A histidine sits on one helix of our target, a turn away from a pair of leucines, with a strand running nearby. That was the site for a 64-residue minibinder, and the target was GEO02273p1, a protein from Bilateria, or possibly one domain of it.

Here is the target: MSKYDSKYLEEKLKRELQTEYVSVTDESDGCGGKFSAVIVSPAFSGKTLLQKHRLVNSTLAEELKEIHAFSQKSYTPEEWEKVKAQ

And here is the starting binder: SEDAELTREQAEEFLLVIRNPLPEIKKILRRRVKRGEKISLREFKEKYGKDNPDQVEIFKQILQ

The two are predicted to dock like this:
């Protein structure tokens, strides 16, 4: 169904956002087109939550035309360290 | 303010940005927007905010 898989999305996010860490999970039940992502990048530094979402959506603009659902949790490296320390 | 409501354009952006907080919430909100119904920050927080803190923050930032 979807032309894109988790590996493709991870590699694109890593390349375009210079991620320190990225993990994309396929959440579909065999139909494809549903993904969730954890994205850790210094490119998010100084950005509000809305600005982080806009940056990711613009980075994946073409892919998101084909993806029905995309959930993101986007962190700076500093924010990610705090989340891991919980 | 808590009574602030998204415009139609802001609601369309909100739905695009949040993509999938839960499939049911998105369906409900899309139907309301299609019908011309508004949702305030207060209502969104009361109905969905406990389990969707990021989406509350996005809502607030779109209202700016």
């Amino acid at each position: 169904m979807s032309k894109y898989d988790s590996k493709y999305l991870e590699e694109k996010l890593k390349r375009e956002l210079q991620t320190e860490y990225v993990s994309v999970t396929d959440e579909s039940d065999g139909c494809g087109g549903k993904f969730s992502a954890v994205i850790v990048s210094p490119a998010f530094s100084g950005k509000t939550l809305l600005q982080k979402h806009r940056l990711v959506n613009s980075t994946l603009a073409e892919e998101l035309k084909e993806i029905h659902a995309f959930s993101q949790k986007s962190y700076t490296p500093e924010e990610w360290e705090k989340v891991k320390a919980q | 303010s808590e009574d602030a409501e998204l415009t139609r354009e802001q609601a369309e952006e909100f739905l695009l940005v949040i993509r999938n907080p839960l499939p049911e919430i998105k369906k409900i909100l899309r139907r309301r927007v299609k019908r011309g119904e508004k949702i305030s920050l207060r209502e969104f927080k009361e109905k969905y905010g406990k389990d969707n803190p990021d989406q509350v923050e996005i809502f607030k930032q779109i209202l700016q």

Every structure and every effect of a mutation was inferred by computation, and none was measured. Each candidate was made from the best binder so far, which I'll call the working design.

## Candidate 1: D54M

We begin in the binder's fourth helix, where D54 rested against the target's L49. For binding to the target, D54M was predicted to be detrimental, and it was dropped. No reliable pose emerged, so I can only suggest that the aspartate offered something a greasy chain could not.

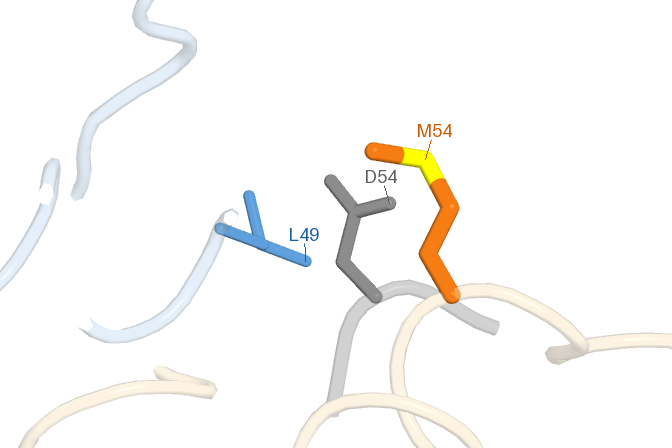
D54M beside the target's L49, with the old side chain gray, the new one orange and the target blue. Only one of the repeated predictions is pictured each time, with dashes for its possible hydrogen bonds; some don't hold up in repeat predictions, and the text doesn't count them.

## Candidate 2: E57F

One turn along, the binder's E57 also leaned on the target's L49. Carrying E57F, the binder was impaired in predicted binding relative to the working design. Its placement was uncertain, but a rigid aromatic ring may be a poor substitute for a flexible, polar chain here.

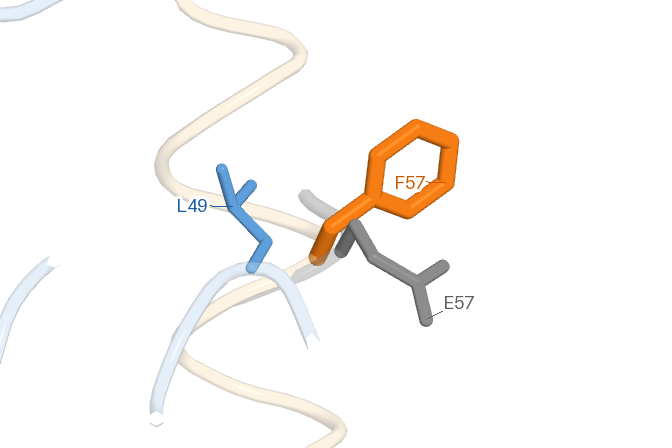
E57F beside the target's L49.

## Candidate 3: Q61D

Further up that helix, Q61 hydrogen-bonded to the target's T48 and to the backbone of L50, and packed against L50 too. Q61D yielded a binder computed to be equivalent to the working design, and was not kept. The aspartate preserved those interactions and also packed on T48, while the binder's E57 lost touch with L49. Either side chain can accept hydrogen bonds, which probably explains the tolerance.

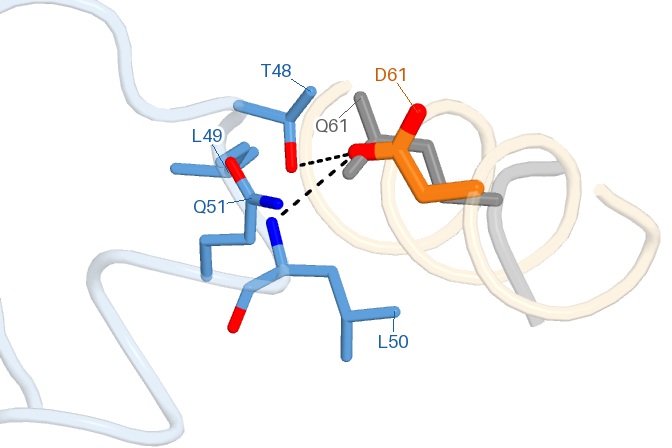
Q61D with the target's T48, L49, L50 and Q51.

## Candidate 4: D54S

Back at the binder's D54, next to the target's L49, came a serine. The predicted outcome of D54S was a destabilized complex, with no trustworthy pose. A small polar residue had now fared like a long greasy one, hinting that the carboxylate itself mattered.

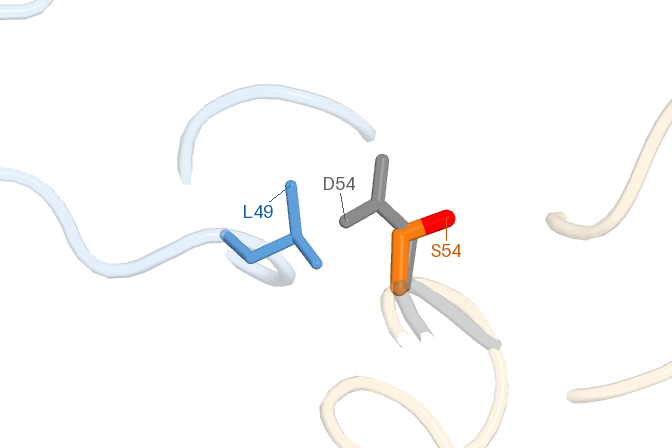
D54S laid onto the earlier design's pose, near the target's L49.

## Candidate 5: I62K

Near the end of the fourth helix, I62 lay against the target's L50. When I62K was introduced into the working design, predicted binding declined sharply. The binder could not be placed with confidence. Isoleucine against leucine is a natural hydrophobic pairing, and putting a charge there was presumably costly.

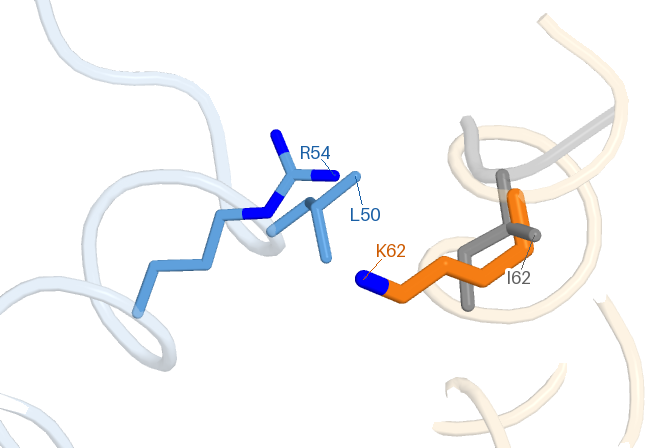
I62K laid onto the earlier design's pose, near the target's L50 and R54.

## Candidate 6: N20F

Now to the loop after the binder's first helix, where N20 only grazed the target's A69 and F70. For binding, N20F was predicted to be strongly detrimental. There was no dependable pose, and such faint contacts don't explain so large a loss. Perhaps the loop needed asparagine's small size or its hydrogen bonding.

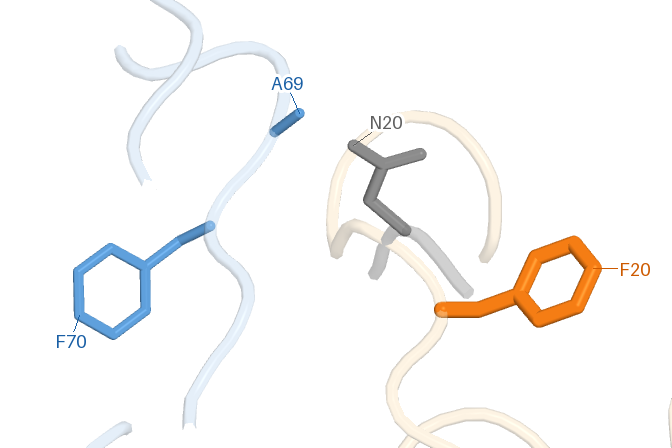
N20F with the target's A69 and F70.

## Candidate 7: R8A

R8, in the binder's first helix, had no consistent contact with the target. Carrying R8A, the binder was essentially unchanged in predicted binding, so the arginine stayed. The alanine made no steady contact either. Elsewhere, the binder's N20 settled against the target's S71, and its I58 against L50, without evident benefit.

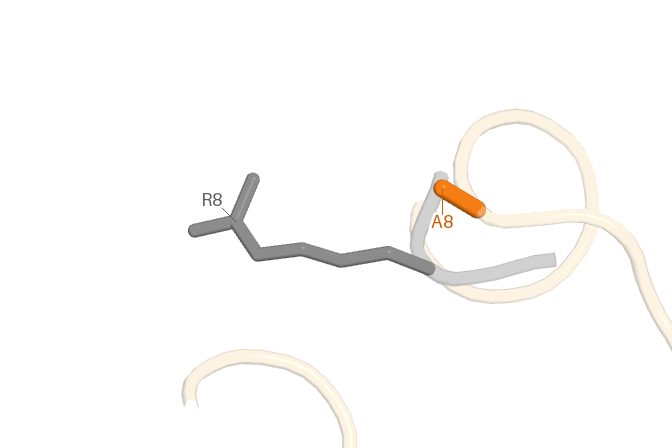
R8A, with no target residue close enough to draw.

## Candidate 8: I58V

The binder's I58, in the fourth helix, nestled against the target's L49 and H53. I58V, which trims away one carbon, yielded what was expected to be a looser binder. No clear pose came back, but valine plausibly left that space underfilled.

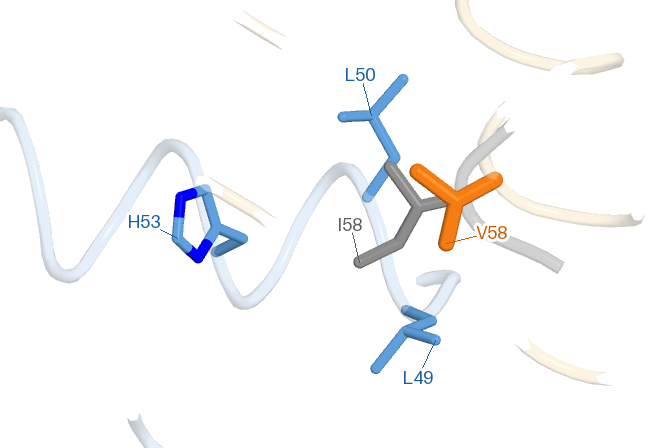
I58V with the target's L49, L50 and H53.

## Candidate 9: I58Y

Next, that same isoleucine, against the target's L49 and H53, became a tyrosine. The computed outcome of I58Y was a less stable complex, again without a settled pose. With both a smaller and a larger residue disfavored, I would infer that shape mattered here.

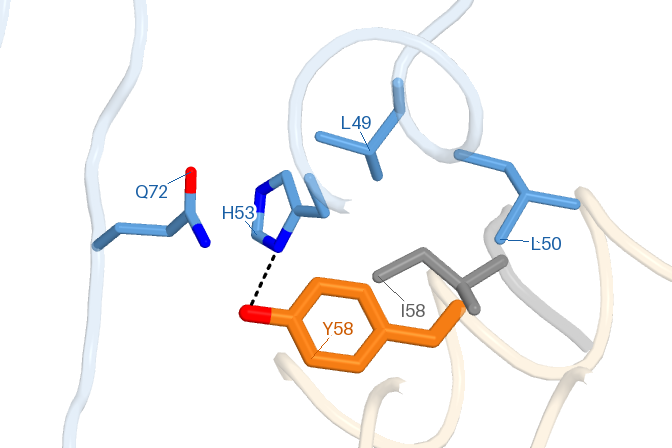
I58Y with the target's L49, L50, H53 and Q72.

## Candidate 10: E57D

This mutation shortened the binder's E57, a neighbor of the target's L49, while keeping its charge. When E57D was introduced, modelled binding declined, and the starting sequence remained the working design. The pose was too uncertain to read. Charge alone was apparently insufficient, and aspartate's poor fit in helices may have contributed.

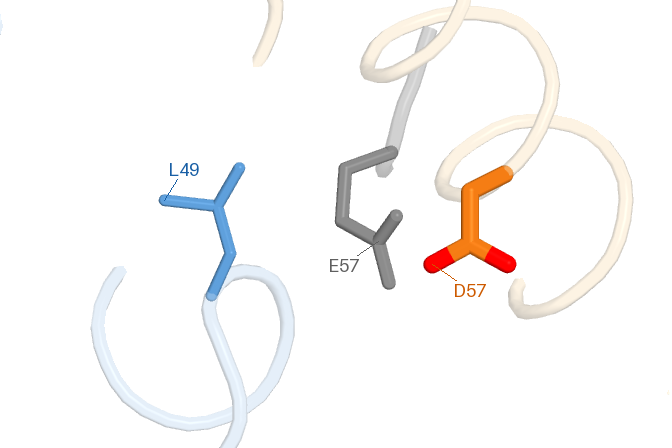
E57D beside the target's L49.

## Candidate 11: E13D

In the binder's first helix, E13 formed a salt bridge with the target's R54. For binding to the target, E13D was predicted to be beneficial, and it entered the working design. The aspartate kept the bridge, and the backbone of the binder's V17 gained a hydrogen bond to the target's N57. A shorter link to the arginine may have drawn the helix into a better position.

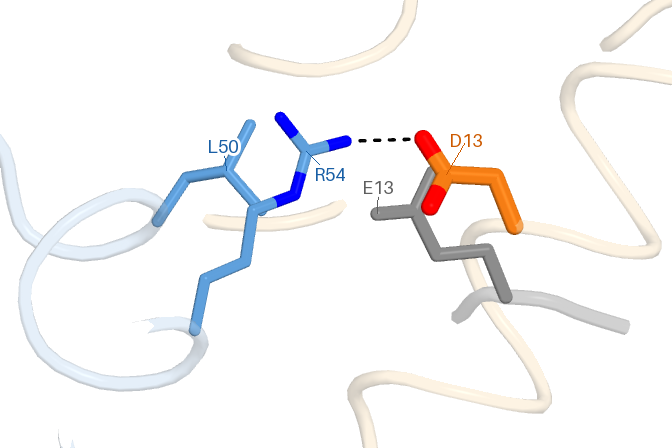
E13D with the target's L50 and R54.

## Candidate 12: D54L

In this new working design, D54 touched the target's L49 and also formed a salt bridge with its K73. Carrying D54L, the binder was impaired in predicted binding, so the aspartate stayed. Leucine still packed against L49, but the bridge was gone. Methionine, serine and leucine all lack the negative charge, a plausible common cause, although the bridge had not appeared in the starting model.

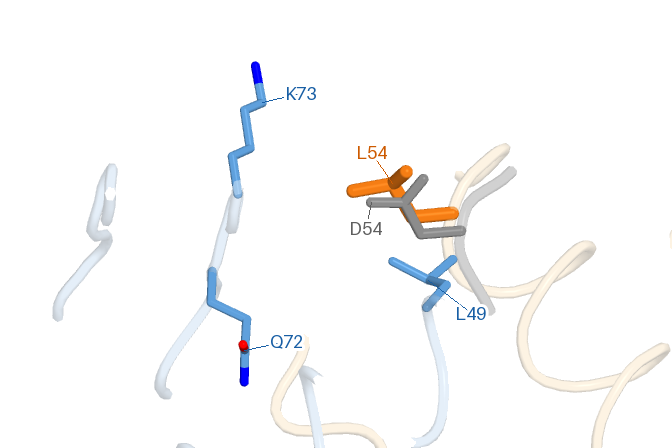
D54L with the target's L49, Q72 and K73.

## Candidate 13: P21S

P21, in the binder's loop, made no lasting contact with the target. P21S yielded a binder predicted to be tighter, and was carried forward with E13D. The serine's backbone hydrogen-bonded to the backbone of the target's F70, while the binder's R19 gave up its own backbone bond and packing there. The binder's N20 gained hydrogen bonds to the backbones of the target's L64 and I67, and packed against L64. Proline has no amide hydrogen and restricts the chain, so replacing it probably let the loop pair better with the target's strand.

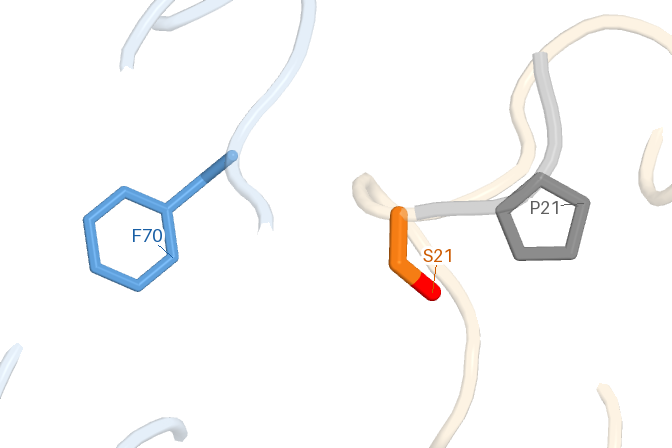
P21S near the target's F70, with the old binder laid onto the new pose.

## Candidate 14: Q55F

Q55 sat in the binder's fourth helix without a regular partner on the target. The predicted outcome of Q55F was a stabilized complex, and the mutation joined the working design. The phenylalanine packed against the target's H53, the histidine we began with. In the loop, the binder's R19 and S21 gained hydrogen bonds to the target's backbone, at A61 and F70 respectively. Histidine's flat ring suits an aromatic neighbor, which likely extended the packed surface.

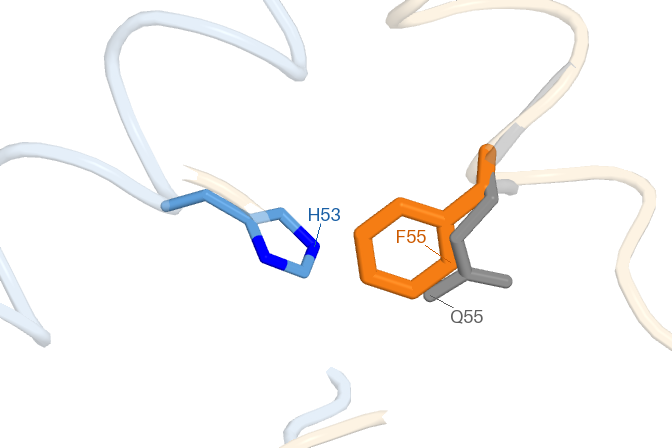
Q55F beside the target's H53.

## Candidate 15: D3N

D3 lay in a loop at the binder's amino terminus, with no stable target contact. When D3N was introduced, predicted binding held steady, and the mutation was not adopted. Asparagine found no partner either, suggesting that this charge mattered little.

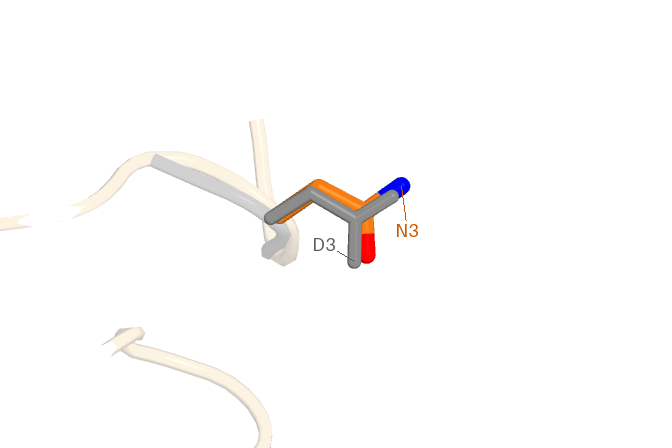
D3N, with no target residue near enough to show.

## Candidate 16: E57Q

The binder's E57, still against the target's L49, here lost its charge but kept its length. E57Q yielded a binder modelled as equivalent to the working design, which stayed as it was. Glutamine only brushed L49, so neither the charge nor close packing seemed essential. Set beside phenylalanine and aspartate, this suggests a preference for a flexible, polar residue that sits well in a helix.

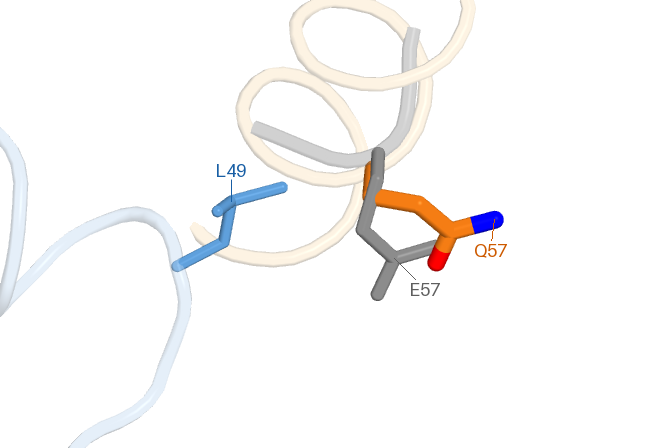
E57Q beside the target's L49.

## What the target wants

The best design overall carried E13D/P21S/Q55F. It was predicted to bind far better than the start, with a confidently modelled interface.

Here is its sequence: SEDAELTREQAEDFLLVIRNSLPEIKKILRRRVKRGEKISLREFKEKYGKDNPDFVEIFKQILQ

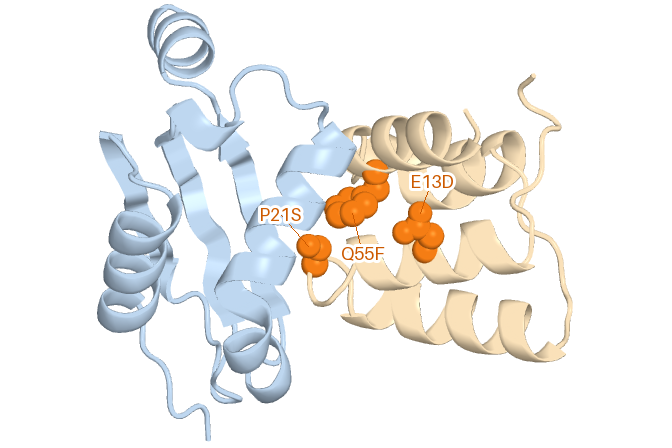
The whole final complex, with the target pale blue, the binder pale orange and the side chains of E13D/P21S/Q55F as orange spheres.

So what did the predictions favor? Over the target's L49, L50 and H53, they favored well-fitted hydrophobic side chains: the binder's V17, I58 and I62, plus an aromatic ring at 55. Around that patch they favored polar partners, with aspartate at binder position 13 for the target's R54, aspartate at 54 for its K73, and a hydrogen-bond acceptor at 61 for its T48 and the L50 backbone. Glutamate or glutamine served at 57. Beside the target's strand, they favored a binder loop with asparagine at 20 and serine at 21, free to pair with the backbone of F70.

They argued against removing the acid at binder position 54, resizing I58, putting lysine at 62, or placing phenylalanine or aspartate at 57. And in the loop, they argued against a bulky ring at 20 or a proline at 21.